# A Nanobody Against a Clostridiales Antibiotic Biosynthesis Monooxygenase

The target was a protein annotated as an antibiotic biosynthesis monooxygenase from a Clostridiales bacterium, or possibly one domain of it. The site combined a helical stretch, bearing both hydrophobic and charged side chains, with an adjoining strand. The binder was a nanobody of 114 residues.

Target sequence: MLVLNVYYKVKPGKREEFYEAVAQSGVAEASRQEAGNIKYDYFRATDDPDLLLLIEHWKDQEAFDFHIQQPHFKELGSIKEEYVTDTNIMKLEG

Starting nanobody: QVQLQESGGGLVQAGGSLRLSCAASGSIKRIKNMGWYRQAPGKQREFVAISFGDIQFEAGSVKGRFTISRDNAKNTVYLQMNSLEPEDTAVYYCNVFRGKRDYWGQGTQVTVSA

Structure prediction before any mutation:
């Protein structure tokens, strides 16, 4: 199982606007419909108003390689360029 | 309205290295998503690597040997290919996703001799 904890540092004051853009894109729903997806959920940091966490679980590397080729993954990239100042990924293999 | 020009392909011996470049032009304010795909004779086009904002992913088949990078000032993405194998022989295509559309270059041939 491939686990990614993706920490998005968002432009000050823009976290809710970023999340709303992501929600309107449908990327989470489309990602969860992929055969290789186990989990795809967003979380707000309670003590940092500019931090949004995405937790992704994928069956294996092949499932993740398929995911990053999808239009919804690429659309997320366009959205994050507008709102996100830094991305940190903690990649774990379970 | 995005135009992509690949370069850096050629003939190389197994174990060697090549660096591919892809310059974007046209309506190209800040490159957001750029990637590399390849197509070997008789096979379907396959994913190689993608630059996704400030992070990069390489396909499992090339992980540890190929590295994608970019220069935002030049709107150019690179693919560093090390430890090349004959199985890496293919036409390599640059890809940009913008405005909900994929844009493709014409490709550059990479040939790895045994």
């Amino acid at each position: 199982m491939l686990v990614l904890n993706v920490y998005y540092k968002v432009k000050p004051g823009k976290r809710e606007e970023f999340y709303e853009a992501v929600a309107q894109s449908g990327v989470a729903e489309a990602s969860r419909q992929e055969a290789g997806n186990i989990k795809y959920d967003y979380f707000r940091a309670t003590d940092d108003p500019d931090l949004l966490l995405l937790i992704e679980h994928w069956k294996d590397q092949e499932a993740f390689d398929f995911h990053i080729q999808q239009p919804h993954f690429k659309e997320l990239g366009s959205i994050k360029e507008e709102y996100v100042t830094d991305t940190n990924i903690m990649k774990l293999e379970g | 309205q995005v135009q992509l020009q690949e370069s850096g392909g050629g003939l190389v011996q197994a174990g060697g290295s090549l660096r591919l470049s892809c310059a974007a032009s046209g309506s190209i304010k800040r490159i957001k998503n750029m990637g590399w795909y390849r197509q070997a004779p008789g096979k379907q086009r396959e994913f190689v690597a993608i630059s996704f904002g400030d992070i990069q992913f390489e396909a499992g088949s090339v992980k540890g040997r190929f590295t994608i990078s970019r220069d935002n000032a030049k709107n150019t993405v690179y693919l560093q290919m090390n430890s090349l194998e004959p199985e890496d022989t293919a036409v390599y295509y640059c890809n940009v996703f913008r405005g909900k559309r994929d844009y493709w270059g014409q490709g550059t041939q990479v040939t790895v001799s045994a």

Residues are numbered sequentially along each chain, not by an antibody scheme. All structures and changes in binding were computed, and none was confirmed by measurement. Each mutant was made from the best design so far, called the parent sequence, which was replaced only when a mutant improved on it.

## CDR1 and CDR2 across helix and strand

Lys32Ala shortened a CDR1 lysine that had rested against the target's Ser78 and Glu81. With this mutation present, the binder's hold was predicted to tighten greatly. Ala32 still touched Glu81. The lysine had formed no salt bridge with that glutamate, so its long, flexible chain may have cost more to confine than it repaid. The mutant became the parent sequence.

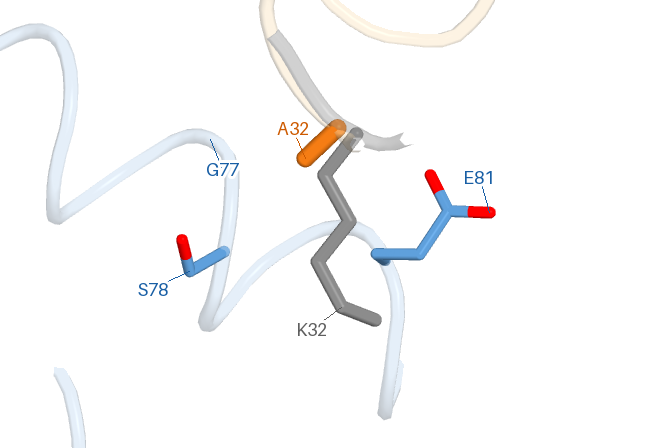
Lys32Ala, with the old side chain in gray, the new one in orange, and target residues Gly77, Ser78 and Glu81 in blue. Here and below, any dashes link polar atoms that lie close in one sampled model; a bond that most other predictions lack is treated as absent in the text.

Asp54Gly removed a CDR2 carboxylate that formed a salt bridge with target Lys80 and hydrogen bonds with Thr87, though it lay near the like-charged Asp86. In the calculations, the mutation appeared to compromise binding severely. Gly54 made no lasting contact, suggesting that the aspartate's polar bonds had outweighed any repulsion.

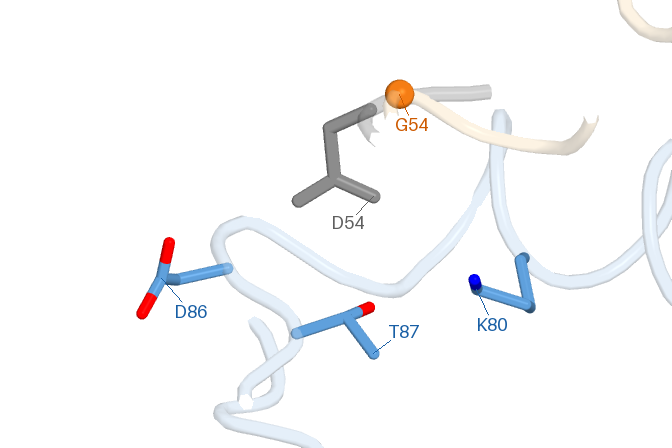
Asp54Gly beside target Lys80, Asp86 and Thr87.

Phe57Ser replaced a CDR2 ring that lay against the target's Phe64, Ile68, Phe73 and Ile89. In this variant, predicted recognition of the target was far poorer. The complex could not be modelled with confidence, leaving the serine's contacts unknown, but a small polar group would be unlikely to cover that hydrophobic patch.

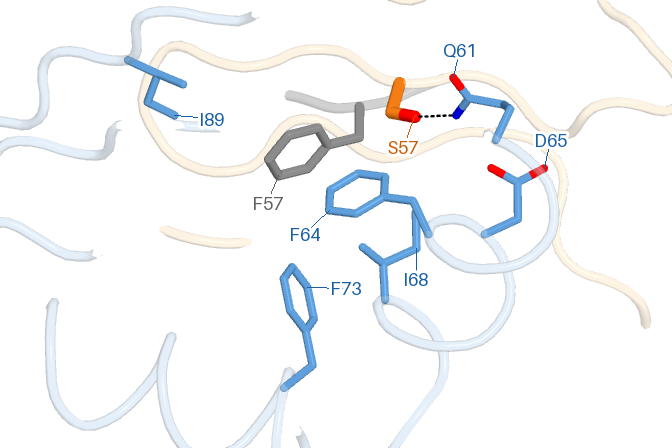
Phe57Ser with target Phe64, Ile68, Phe73, Ile89 and their neighbours.

## CDR3 and CDR1 around the helical face

Arg98Phe changed a CDR3 residue that had no persistent contact with the target. The phenylalanine form was predicted to perform on a par with the parent sequence. The new ring found no partner either, which probably explained the indifference, although neighbouring Phe97 lost its contact with target Pro71.

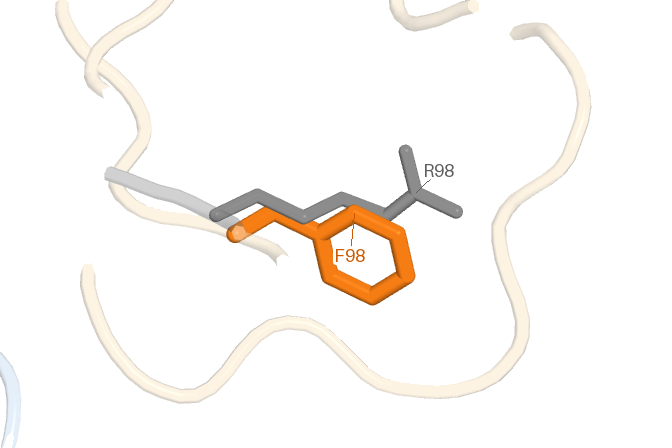
Arg98Phe, with no target residue near enough to be drawn.

Ala32Ser added a hydroxyl to the CDR1 alanine that touched target Glu81. The computed verdict was probably no real difference in affinity. Ser32 hydrogen-bonded to target Ser78 and touched Gly77 and Glu81, but binder Arg30 lost its salt bridge to Glu81, and binder Phe97 parted from Pro71. Gains and losses may have cancelled. Alanine was retained.

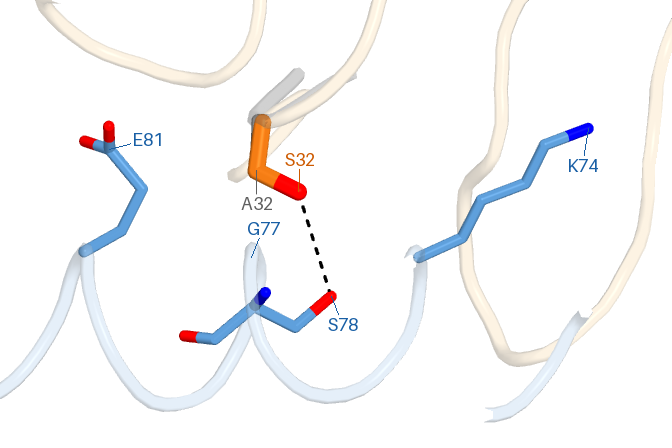
Ala32Ser beside target Lys74, Gly77, Ser78 and Glu81.

## CDR2 around the target's Phe73

Phe52Tyr extended a CDR2 ring that contacted target Phe73, Leu76, Gly77 and Lys80. With tyrosine in place, the binder's hold was expected to loosen. Tyr52 hydrogen-bonded to the backbone of Phe73 and Gly77 but no longer reached Leu76, and binder Asn33 lost its packing against target Lys74. The new bonds apparently did not pay for fitting a larger, more polar ring against the helix.

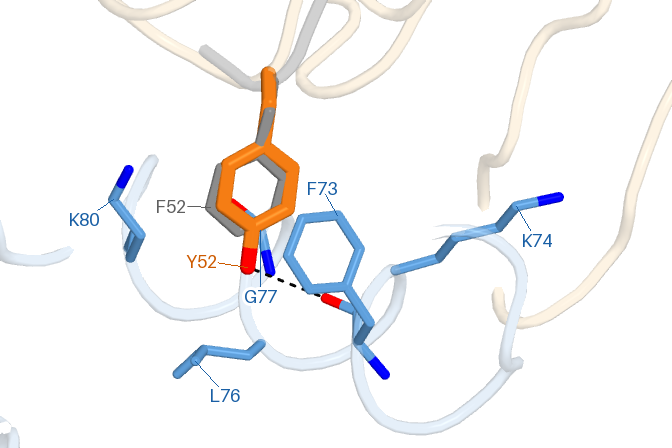
Phe52Tyr with target Phe73, Lys74, Leu76, Gly77 and Lys80.

Phe52Ser removed the same ring from those four target residues. According to the predictions, this boosted binding. Ser52 touched only Phe73, while binder Ile50 gained contacts with target Ile68 and Phe73, and binder Asp54 lost its salt bridge to Lys80. Taken with the tyrosine result, this suggested that bulk at position 52 kept nearby residues from settling. The serine was carried forward.

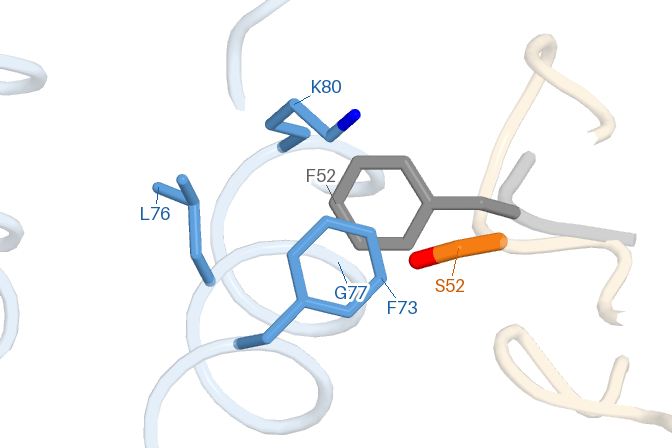
Phe52Ser with target Phe73, Leu76, Gly77 and Lys80.

Phe57Trp enlarged the ring that, in this parent sequence, met target Leu4, Phe64, Ile68, Phe73 and Ile89. Modelled recognition was much poorer in the tryptophan variant. The indole kept Phe64 and Ile68, reached target Leu2, Gln61 and Lys91, and hydrogen-bonded to Asp65, but it gave up Leu4, Phe73 and Ile89. Binder Asp54 also lost its packing against target Thr87. Tryptophan seemed too large to sit where phenylalanine had.

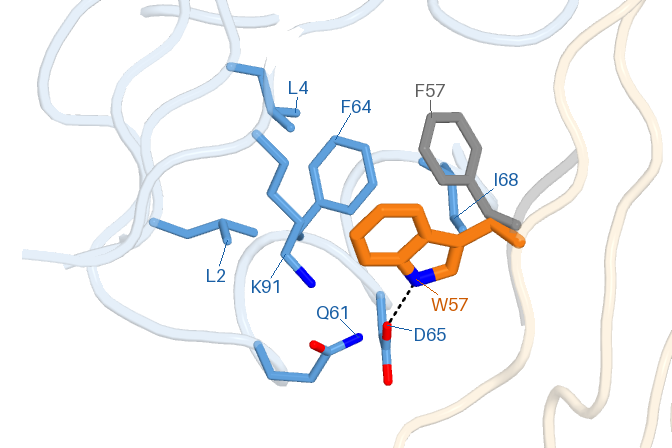
Phe57Trp among target Leu2, Leu4, Gln61, Phe64, Asp65, Ile68 and Lys91.

## CDR3 near the target's Pro71 and Lys74

Phe97Val altered a CDR3 residue that lay across target Pro71 and Lys74. Against the target, the valine form was predicted to perform far worse than the parent sequence. Val97 kept only Lys74. Aromatic rings pack well against proline and the hydrocarbon stem of lysine, and valine probably offered too little surface to do the same.

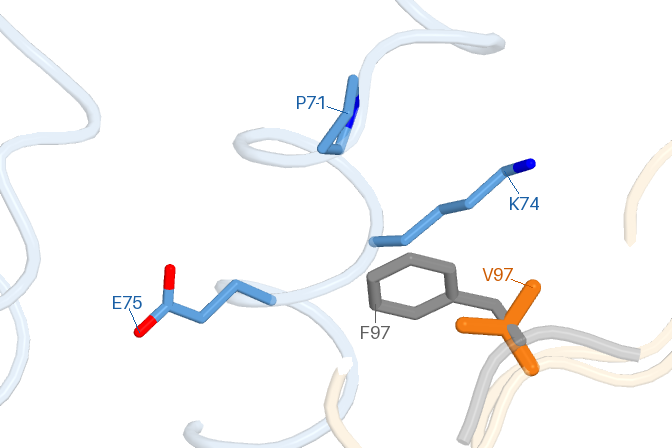
Phe97Val beside target Pro71, Lys74 and Glu75.

Asn95Asp placed a negative charge on a CDR3 residue that only grazed target Lys74. The likeliest reading of the prediction was unchanged affinity. Asp95 did form a salt bridge with Lys74, but the cost of stripping water from the charges may have offset their attraction.

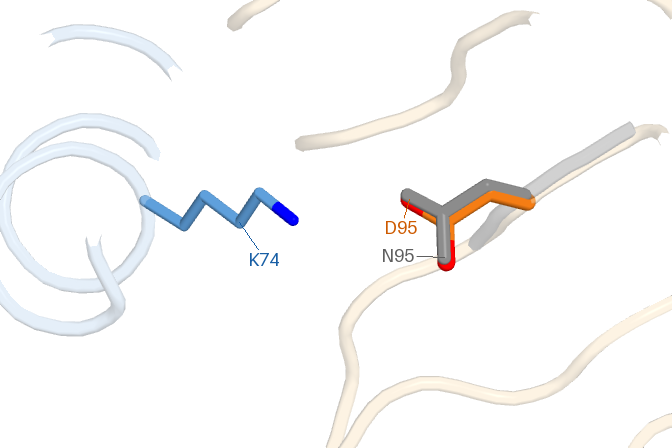
Asn95Asp beside target Lys74.

Gly99Lys added a long, cationic side chain at a CDR3 position with no regular partner on the target. With the lysine present, the binder's modelled grip stayed about the same. Lys99 likewise formed no stable contact, consistent with a position outside the interface.

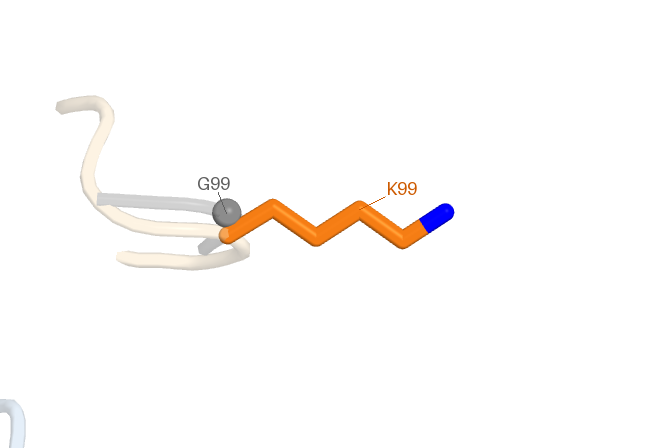
Gly99Lys, with no target residue close enough to appear.

## The three loops along the helix

Gly53Arg replaced a CDR2 glycine that just brushed target Glu81. In the calculations, the mutation appeared to weaken binding sharply. Arg53 formed a salt bridge with Glu81 and a hydrogen bond to the backbone of target Val84, and binder Asn95 gained a hydrogen bond to target Lys74. However, binder Ala32 and Asp54 lost their packing against Glu81 and Thr87, respectively. The arginine may have made its bonds by crowding its neighbours.

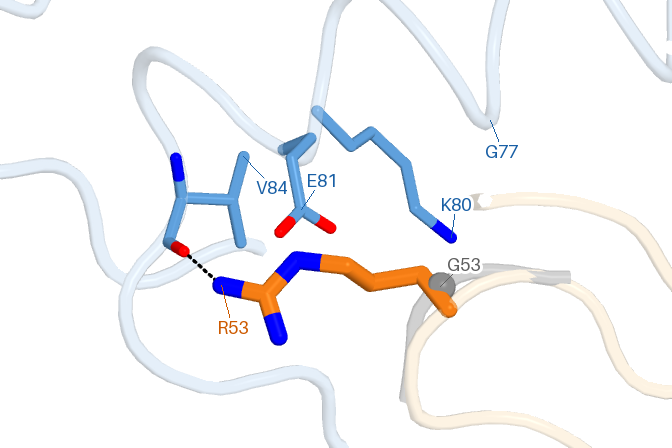
Gly53Arg with target Gly77, Lys80, Glu81 and Val84.

Phe97Ala cut the CDR3 side chain spanning target Pro71 and Lys74 back to a methyl group. In this variant, computed recognition was far poorer. Like valine, alanine touched Lys74 alone. Since other mutants had lost the Pro71 contact without penalty, the ring's overall surface probably mattered more than that single contact.

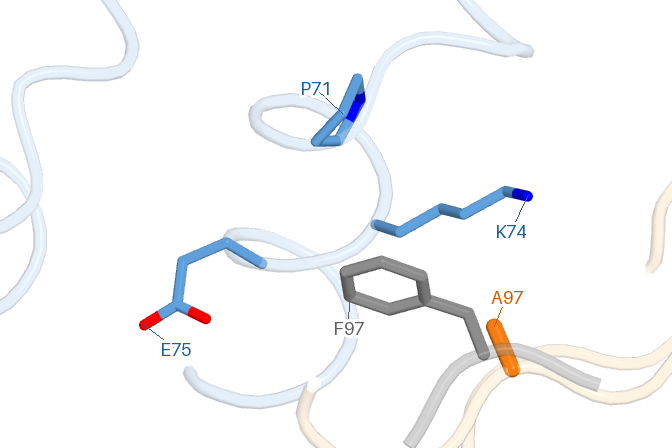
Phe97Ala beside target Pro71, Lys74 and Glu75.

Asn33Leu exchanged a CDR1 amide for a hydrocarbon of similar size. The asparagine had leaned on target Lys74 and hydrogen-bonded to its backbone and to Ser78. The leucine form was predicted to perform much worse than the parent sequence. Leu33 touched target Phe73, and the nanobody shifted: its Lys29, Arg30 and Ile31 made new contacts with target Glu81, Asp86 and Lys80, while its Ala32 and Ile50 lost packing. The amide's hydrogen bonds had probably helped keep the binder in register.

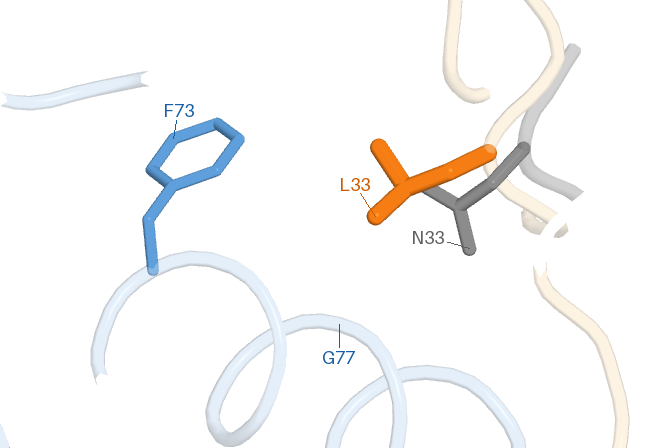
Asn33Leu near target Phe73 and Gly77, with the old binder superimposed on the new pose.

Gly53Ala added a methyl group to the CDR2 glycine at the fringe of target Glu81. The computed verdict was a probable gain in affinity. Ala53 nestled against target Gly77, Lys80 and Glu81, and binder Asp54 regained its salt bridge with Lys80, although binder Ile50 lost touch with Phe73. The methyl seemed to fill a space too small for arginine, and it may also have stiffened the loop. This mutant became the parent sequence.

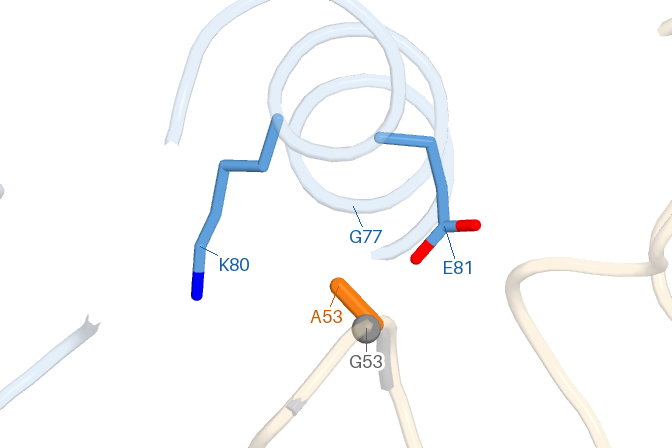
Gly53Ala with target Gly77, Lys80 and Glu81.

## The hydrophobic patch between helix and strand

Phe57Tyr added a hydroxyl to the ring covering target Phe64, Ile68, Phe73 and Ile89. With this mutation present, the binder's hold was predicted to loosen. Tyr57 kept all four partners, but binder Arg30, Ile50 and Asp54 lost packing against target Glu81, Ile68 and Thr87, respectively. Accommodating a hydroxyl in nonpolar surroundings may have disturbed the wider fit.

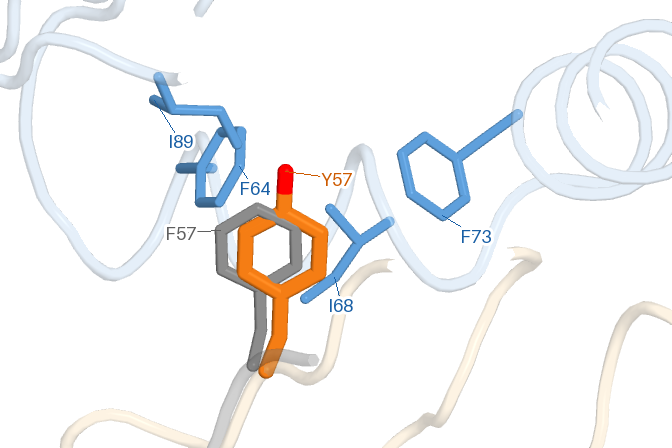
Phe57Tyr with target Phe64, Ile68, Phe73 and Ile89.

Phe57Ser, now made in a parent sequence carrying Ser52 and Ala53, took the ring away from the same four target residues. According to the predictions, it again compromised binding severely. Ser57 only skimmed Phe64 and Ile68, and binder Asp54 lost its packing against target Thr87. New contacts from binder Asn33 to target Ser78 and from binder Phe47 to target Asp65 apparently could not make up for the uncovered patch.

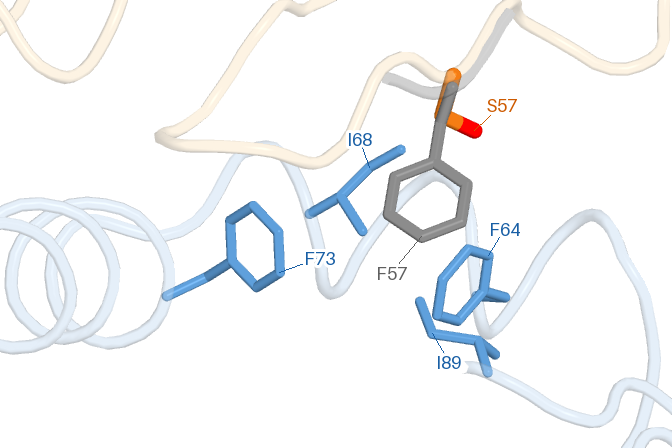
Phe57Ser with target Phe64, Ile68, Phe73 and Ile89.

## The interface as a whole

The best design combined Lys32Ala, Phe52Ser and Gly53Ala. It was predicted to bind far better than the starting nanobody, and its interface was modelled with confidence.

Final nanobody: QVQLQESGGGLVQAGGSLRLSCAASGSIKRIANMGWYRQAPGKQREFVAISSADIQFEAGSVKGRFTISRDNAKNTVYLQMNSLEPEDTAVYYCNVFRGKRDYWGQGTQVTVSA

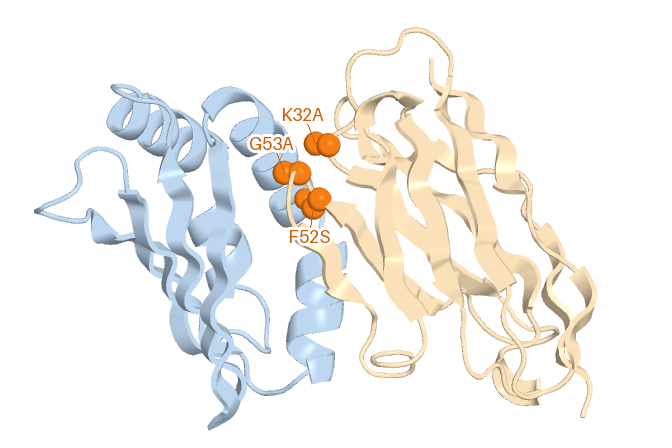
The final complex, with the target in pale blue, the binder in pale orange, and the side chains that differ from the start as orange spheres.

The predictions favored a binder anchored by two rings and two polar residues. Phe57 covered the target's Phe64, Ile68, Phe73 and Ile89, where serine, tyrosine and tryptophan all fell short. Phe97 spanned target Pro71 and Lys74, where smaller aliphatic groups did not suffice. Asn33 bonded to the backbone of target Lys74, and Asp54 linked target Lys80 in the helix with Thr87 in the strand.

Between these anchors, the predictions favored small side chains facing the helix: alanine or serine at binder position 32, serine at 52 and alanine at 53. They disfavored bulk at those positions and the loss of any anchor, and they were indifferent to the changes tried at 95, 98 and 99. Mutant side chains that added hydrogen bonds or salt bridges brought no predicted gain, so close fit around the existing anchors appeared to count for more than extra polar bonds.